# Binding an exposed strand: a minibinder for a DUF6385 protein

An exposed β-strand poses an awkward chemical problem. Its free backbone groups are already satisfied by water, so a binder that covers them must offer hydrogen bonds in return, while accommodating the charged and greasy side chains nearby. We meet this problem on a patch of strands and loops in the DUF6385 domain-containing protein from Alicyclobacillus.

Here is the target: MTRPKIRARRSALIFLEQRYTVLATDEFVPLPLEDISHAVQYVYLIHNTGDADAQVFVQVGTDHESLADDLEGILTIRSNQTTVVTPLRFSKFVRLLYRCADPEKTTKLRIVFQAQILR

And here is our starting minibinder, 73 residues long: HEDRMSPEELRELIREVIEDRKANLGFGESDEQSEEYFNQVRSALAYYLRKNPGDSDLARTARDALDALLAAQ

This is the structural model for those sequences.
């Protein structure tokens, strides 16, 4: 009698979060890539806590050399505004890029990446 | 009017970066994510020093921030 090989582990949803507080200046700066290859859903929550407008956009792709700008374009986040970015497109990686809209000013952003990952 | 970062604003930004890294400890951290916290402290300090040349007290603040980031692994 042969025993079948039985999987002991089942898939589970786990929560993942990464927080970033950044100073936005006059040039777009990328945040680190976030791995969304197994994400059921994910968001960026962006709070502009400074005194000037911020601009952000998203890139998606397969690696650092194969990233494309998302077609949603550049979003403006006014002082003291919180916005949510929820791209629905499938990809392996995502990252947010940010700057201050006014090249003579800076602003501060609190950015939270949240995902539910299927393991 | 030029916007300037005050010393208090710089210290608060650095504190927030350290607290972000501490809050993330249970979720794991890629090499790129780990380097980002150091980049934010370095960038904030570089910006501040350009706007406030000669403020030497912040060299010690920057050293303390980098040590705190290393301890938060």
């Amino acid at each position: 009698m042969t025993r079948p090989k039985i999987r002991a582990r089942r898939s589970a949803l786990i929560f993942l979060e990464q927080r970033y507080t950044v100073l936005a200046t006059d040039e777009f700066v990328p945040l680190p890539l976030e791995d969304i290859s197994h994400a059921v859903q994910y968001v960026y929550l962006i709070h502009n806590t400074g005194d000037a407008d911020a601009q952000v956009f998203v890139q998606v792709g397969t690696d650092h050399e194969s990233l494309a700008d998302d077609l949603e374009g550049i979003l403006t986040i006014r002082s003291n505004q919180t916005t949510v970015v929820t791209p629905l497109r499938f990809s392996k990686f995502v990252r947010l890029l940010y700057r201050c809209a006014d090249p003579e000013k800076t602003t501060k952003l609190r950015i939270v990446f949240q995902a539910q990952i299927l393991r | 009017h030029e916007d300037r970062m005050s010393p208090e604003e710089l210290r608060e930004l650095i504190r927030e970066v350290i607290e972000d890294r501490k809050a993330n400890l249970g979720f794991g951290e890629s090499d790129e994510q780990s380097e980002e916290y150091f980049n934010q402290v370095r960038s904030a300090l570089a910006y501040y020093l350009r706007k406030n040349p000669g403020d030497s007290d912040l060299a010690r603040t920057a050293r303390d921030a980098l040590d705190a980031l290393l301890a938060a692994q």

Every structure and binding outcome here is a computed prediction, with no experiment behind it.

At the start, the binder's first helix lies along the target from Phe15 to Thr21. Its second helix reaches from the target's Pro32 loop across to Leu23 and Thr106. Each round mutates the binder, always beginning from the best design so far.

## Round 1: D20W and E32L

Per the model, binding after D20W and E32L moves sharply downward. In the first helix, binder Asp20 hydrogen-bonds to both the backbone and side chain of target Thr21. In the second, Glu32 bonds to target His64 and the Leu33 backbone. Neither replacement can accept a hydrogen bond through its side chain, which may be why no reliable pose emerges. We keep the starting design.

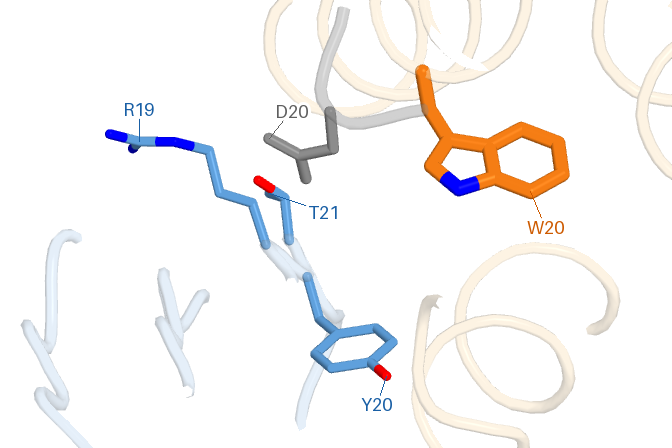
D20W is laid onto the earlier pose, with the old side chain gray, the new one orange, and target Arg19, Tyr20 and Thr21 blue. In every panel, a dashed line is a polar contact in that particular model; the text counts only contacts that most of the models share.

## Round 2: E32L and Q33N

The variant with E32L and Q33N behaves, in prediction, as a badly compromised binder. Leucine again removes binder Glu32's carboxylate, while asparagine shortens Gln33, which rests against target Gln18 and Pro32 and bonds to Glu34. The complex cannot be modelled confidently, and either mutation could be responsible.

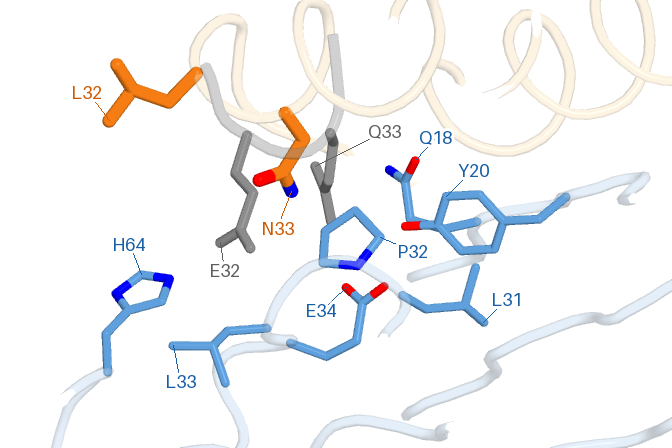
Q33N and E32L are overlaid on the earlier pose near target Pro32, Leu33, Glu34 and His64.

## Round 3: F27N and Y47W

Predicted affinity following F27N and Y47W turns out higher. Binder Phe27 lies against target Phe15, Leu16 and Glu17; asparagine trades that for a hydrogen bond to the Glu17 backbone. In the second helix, Tyr47 touches target Leu23 and Thr106, whereas tryptophan covers Thr25, Asp26 and Thr106 and bonds to Asp26. A broad ring with an NH donor plausibly suits these polar loops.

The pose also shifts. Binder Glu29 gains a bond to target Tyr20, and binder Gln33 takes over the target's Leu33 backbone from Glu32. Binder Tyr37 now bonds to the backbone of target Thr21. We cannot divide the credit, and both mutations carry forward.

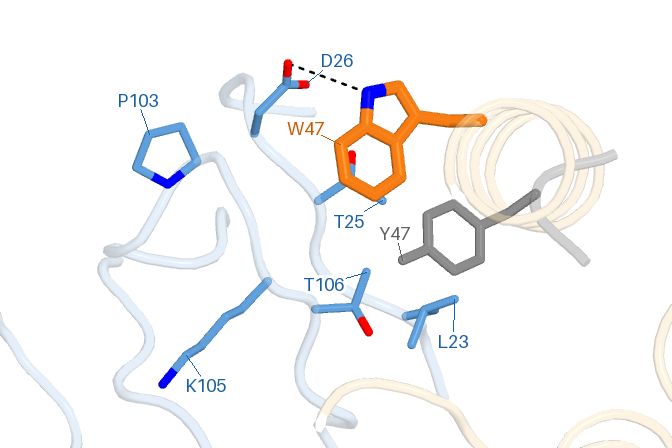
Y47W appears with target Leu23, Thr25, Asp26 and Thr106.

## Round 4: Q33Y and W47Q

Modelled binding after Q33Y and W47Q falls far below the best design so far. Tyrosine replaces the binder amide that bonds to target Leu33's backbone, and glutamine replaces the ring covering target Thr25, Asp26 and Thr106. Both ends of the second helix may lose their hold, though there is no dependable pose to check.

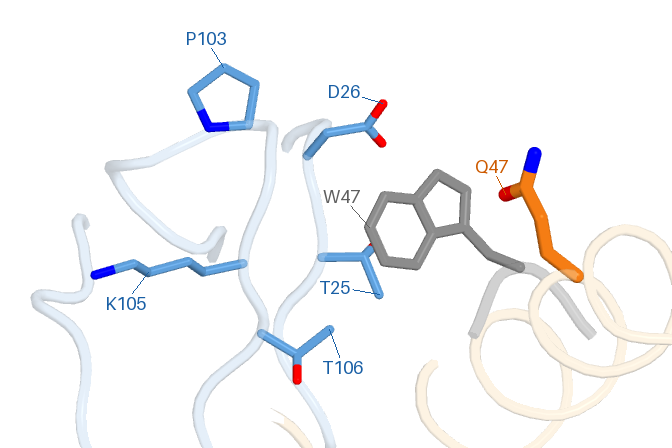
W47Q is laid onto the earlier pose beside target Thr25, Asp26 and Thr106.

## Round 5: A23G and A44D

With A23G and A44D, the variant is predicted to be about equivalent to the best design so far. Binder position 23 has no lasting target contact either way. At 44, alanine's contact with target Leu23 gives way to an aspartate touching Thr25 and bonding to Tyr98. The exchange may simply be even, and we keep neither mutation.

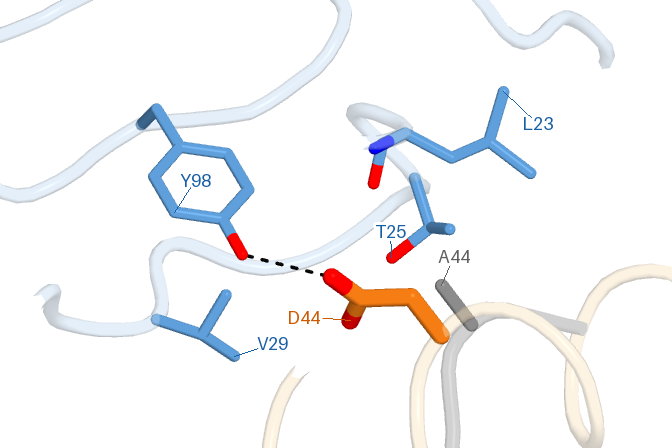
A44D is shown among target Leu23, Thr25, Val29 and Tyr98.

## Round 6: E12Y and D20M

Computed affinity following E12Y and D20M turns out much lower. Binder Glu12 only grazes target Lys108, so suspicion falls on Asp20, whose bonds to target Thr21 methionine is poorly equipped to replace. The variant finds no convincing placement.

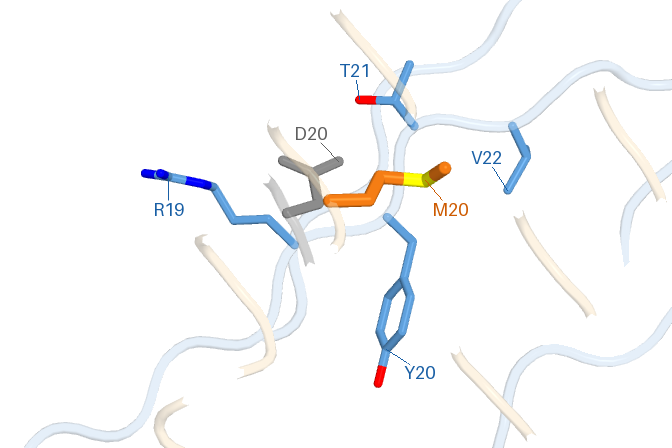
D20M is overlaid on the earlier pose along target Arg19 through Val22.

## Round 7: N24H and W47H

Per the model, binding after N24H and W47H drops steeply. Yet binder His24 keeps asparagine's bond to the target's Arg19 backbone, and His47 still bonds to target Asp26. The smaller ring at 47 does lose target Thr106, suggesting that coverage matters as well as hydrogen bonding, although His24 may share the blame.

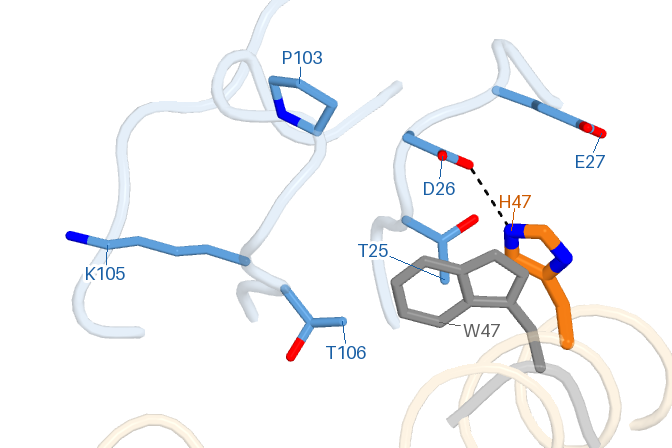
W47H appears beside target Thr25, Asp26 and Thr106.

## Round 8: N24Q and G28A

The N24Q and G28A variant is modelled as a far weaker binder. Glutamine lengthens the side chain that meets target Arg19's backbone, and alanine restricts a binder loop glycine that just brushes target Gln18. Either could disturb the local geometry, but the pose is too uncertain to tell.

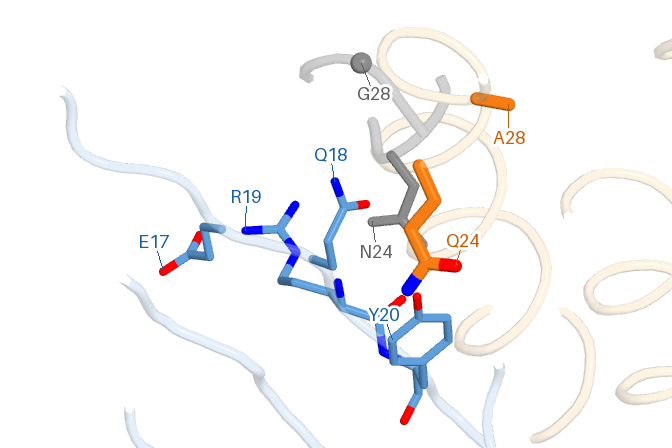
N24Q and G28A are laid onto the earlier pose along target Glu17 through Tyr20.

## Round 9: E36G and V41I

Expected affinity following E36G and V41I is much lower. Binder position 36 loses its contact with target Pro32, and 41 its faint touch on target Thr21. Binder Gln33 and Tyr37 also lose their bonds to the target backbone, perhaps because glycine loosens the helix that carries them.

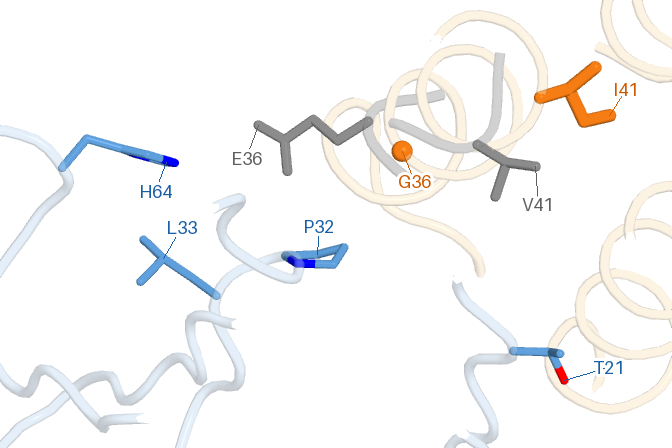
E36G and V41I are shown with target Thr21, Pro32, Leu33 and His64.

## Round 10: G28S and W47S

Predicted binding after G28S and W47S moves far downward. Binder Ser28 skims target Gln18 much as glycine does, but Ser47 holds none of tryptophan's contacts with target Thr25, Asp26 and Thr106. The likelier cause is that serine is too short to reach those loops.

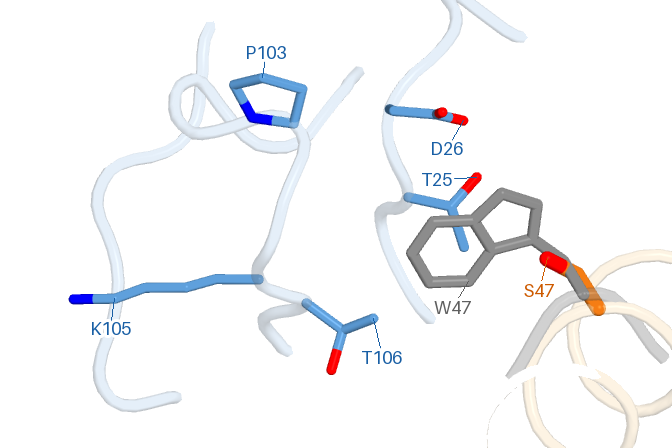
W47S appears with target Thr25, Asp26 and Thr106.

## Round 11: E12Q and E16Y

The E12Q and E16Y variant behaves in the model as a severely compromised binder. Binder Glu16 lies against target Thr21 and forms salt bridges with Lys108 and Arg110, with binder Glu12 at the margin. With both charges gone, neither position keeps a steady contact and the pose shifts. This basic patch appears to want a carboxylate.

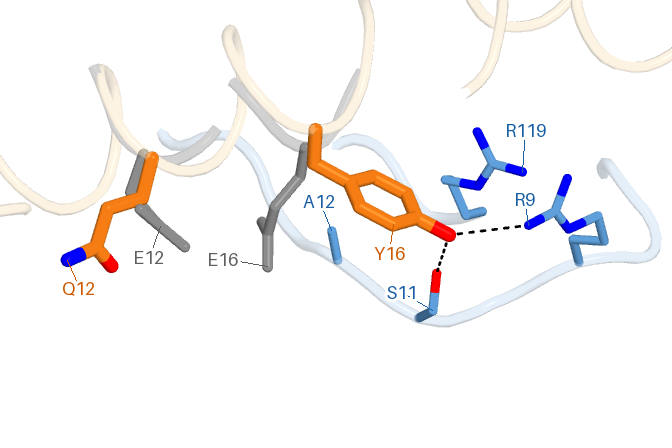
E16Y and E12Q are shown with the old binder laid onto the new pose, near target Arg9, Ser11, Ala12 and Arg119.

## Round 12: E29D and Y48N

Computed affinity following E29D and Y48N turns out lower. In the binder's loop, the shorter Asp29 bonds to target Gln18 instead of Tyr20 and sits near target Glu34, where like charges probably repel. Meanwhile, binder Asn48 gives up tyrosine's contact with target Leu23 and only grazes Thr106.

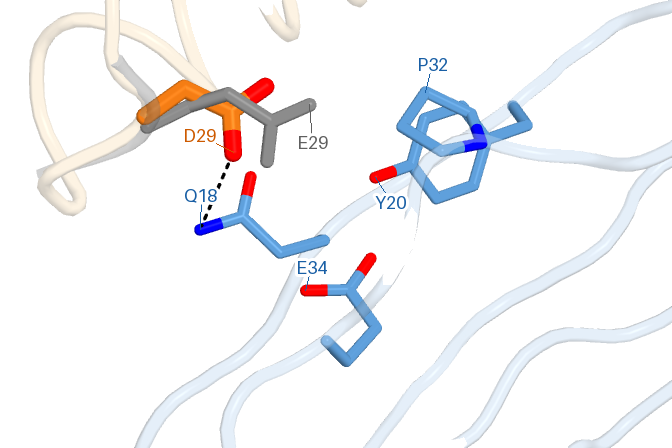
E29D is shown among target Gln18, Tyr20, Pro32 and Glu34.

## Round 13: Y37K and Q40L

Per the model, binding after Y37K and Q40L falls sharply. Binder Tyr37 spans target Tyr20, Thr21 and Val22 and bonds to the Thr21 backbone; binder Gln40 touches target Val29 and bonds to the Pro30 backbone. Removing both ring and amide probably undermines the middle of the interface, and no trustworthy pose results.

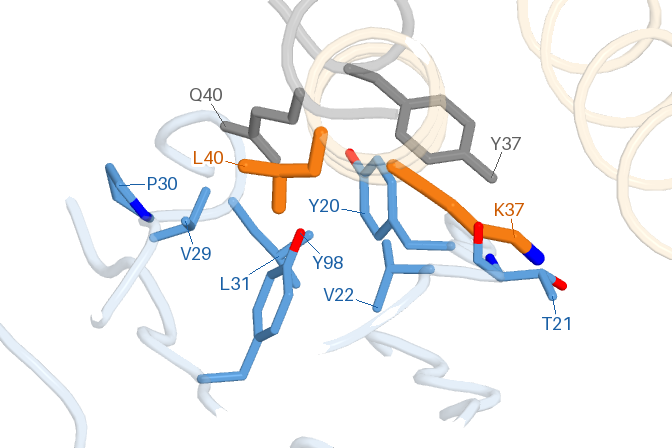
Q40L and Y37K are overlaid on the earlier pose near target Tyr20, Thr21, Val22, Val29 and Pro30.

## Round 14: V17T and Y37L

With V17T and Y37L, we get a much poorer predicted binder. Binder Thr17 turns valine's slight contact with target Thr21 into a backbone hydrogen bond, but Leu37 retains only target Tyr20. The new bond apparently cannot make up for tyrosine's reach and hydroxyl.

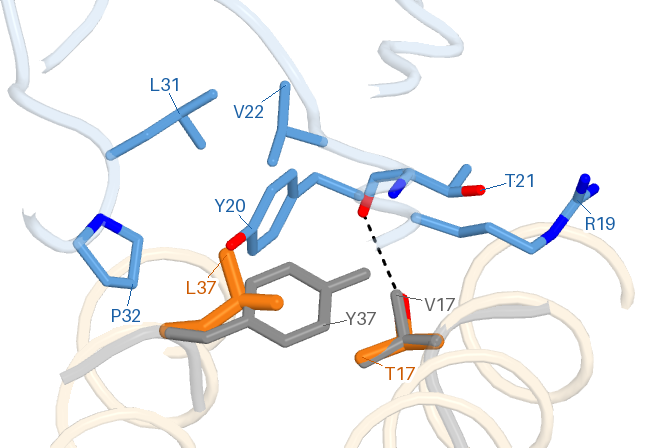
Y37L and V17T appear beside target Tyr20, Thr21 and Val22.

## Round 15: D20N and A44I

Modelled affinity following D20N and A44I turns out far lower. Binder Asn20, although shaped like aspartate, loses target Arg19 and Thr21 as the pose shifts. Binder Ile44 still meets target Leu23. The strand may need a carboxylate, or isoleucine's bulk may displace the binder.

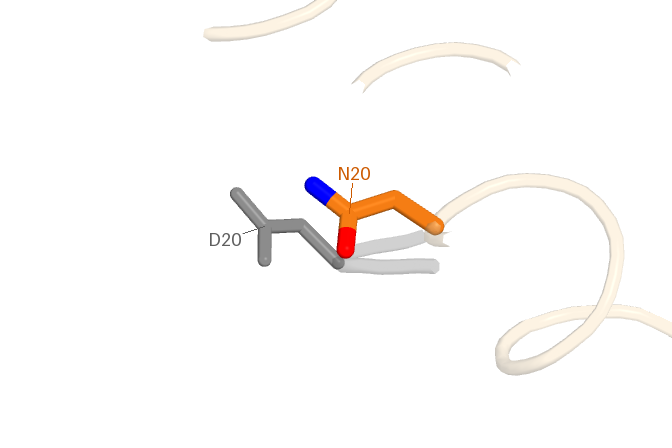
D20N is shown with the old binder laid onto the new pose and no target residue near enough to draw.

## Round 16: D20E and K51P

Predicted binding after D20E and K51P moves steeply downward. The contacts explain little: binder Glu20 keeps both bonds to target Thr21, and position 51 loses only a glancing contact with target Glu104. Proline may disrupt the second helix, or the longer acid may fit with strain.

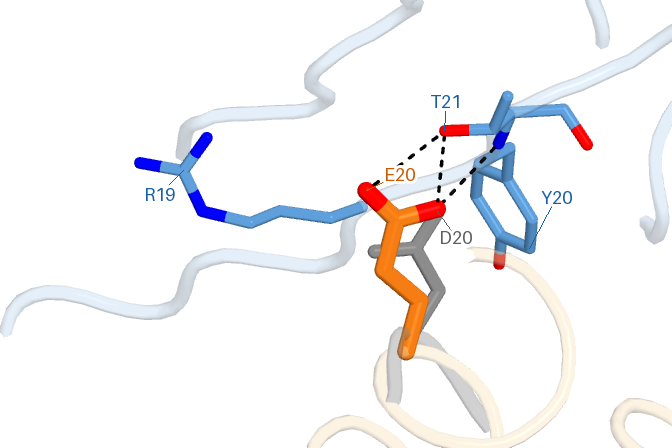
D20E appears with target Arg19, Tyr20 and Thr21.

## Round 17: D20L and N27T

The D20L and N27T variant is computed to be a heavily compromised binder. Leucine cannot supply Asp20's bonds to target Thr21, and threonine may not reach the backbone of target Glu17 as Asn27 does. Without a credible pose, both explanations remain inferences.

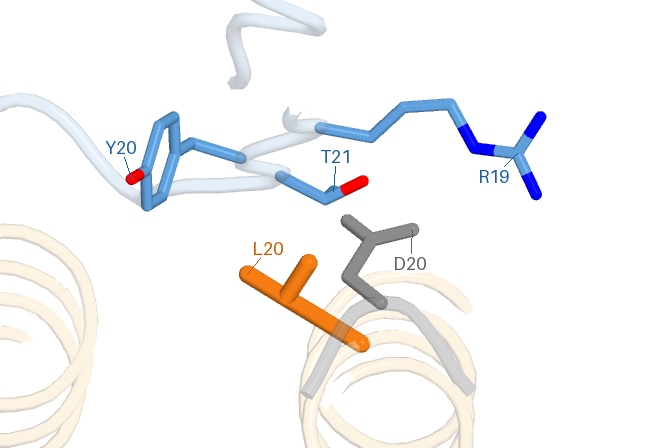
D20L is laid onto the earlier pose beside target Arg19, Tyr20 and Thr21.

## Round 18: E29V and Y37Q

Expected affinity following E29V and Y37Q comes out lower. Binder Val29 leans on target Gln18 but cannot bond to Tyr20. Binder Gln37 keeps target Tyr20 while losing Thr21 and Val22, just as leucine does, again suggesting that this spot suits tyrosine.

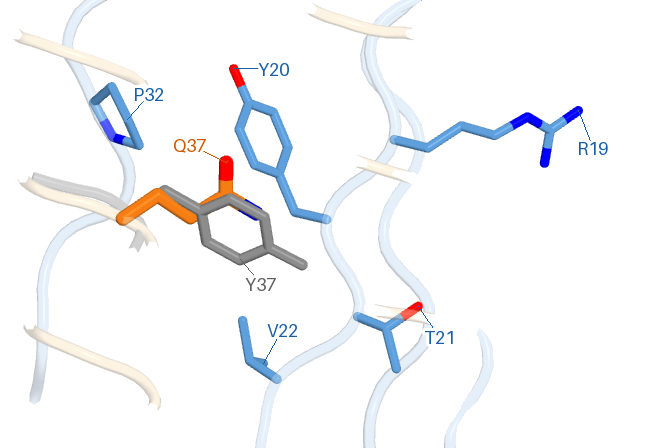
Y37Q is shown with target Tyr20, Thr21, Val22 and Pro32.

## Round 19: E29Q and F38L

Per the model, binding after E29Q and F38L moves upward from the best design so far. Binder Gln29 keeps glutamate's length and its bond to target Tyr20 while shedding the charge, which may ease repulsion from target Glu34. Binder position 38 has no steady target contact before or after, but leucine could adjust how the helices sit, and binder Val17 now settles against target Thr21. Either mutation may contribute, and we keep both.

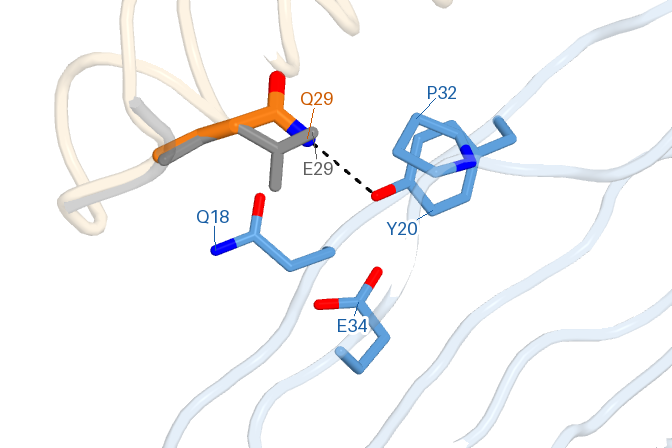
E29Q appears among target Gln18, Tyr20, Pro32 and Glu34.

## What this target wants

The best design overall carries F27N, E29Q, F38L and Y47W. It is predicted to bind far better than the start, with a confidently modelled interface.

Here is its sequence: HEDRMSPEELRELIREVIEDRKANLGNGQSDEQSEEYLNQVRSALAWYLRKNPGDSDLARTARDALDALLAAQ

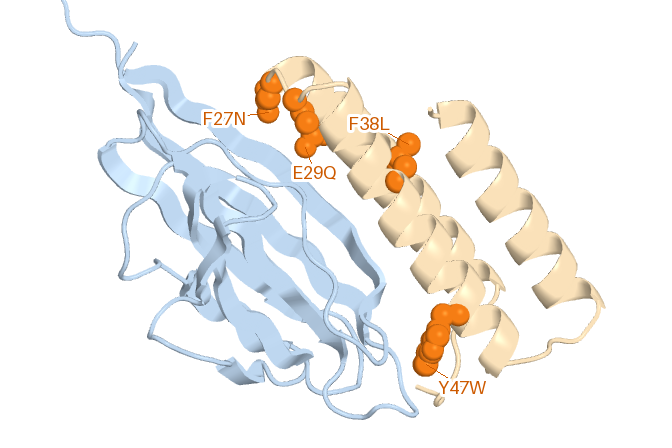
The whole final complex shows the target in pale blue, the binder in pale orange, and side chains that differ from the start as orange spheres.

The predictions favor polar side chains that satisfy the target's backbone. On the binder's first helix, Asp20, Asn24 and Asn27 meet target Thr21, Arg19 and Glu17, respectively. On the second, Gln33 and Gln40 meet target Leu33 and Pro30. They also favor two aromatics that combine broad contact with a hydrogen bond: Tyr37 across the target strand, and Trp47 over target Thr25, Asp26 and Thr106. Charge seems best matched locally, with binder Glu16 facing target Lys108 and Arg110, and a neutral Gln29 reaching target Tyr20.

Because the mutations come in pairs, these individual preferences are inferences. With that caution, the predictions argue against replacing binder Asp20, even conservatively, shrinking the aromatics at 37 and 47, removing the charge at 16, placing a short acid near target Glu34, or putting glycine or proline into the second helix.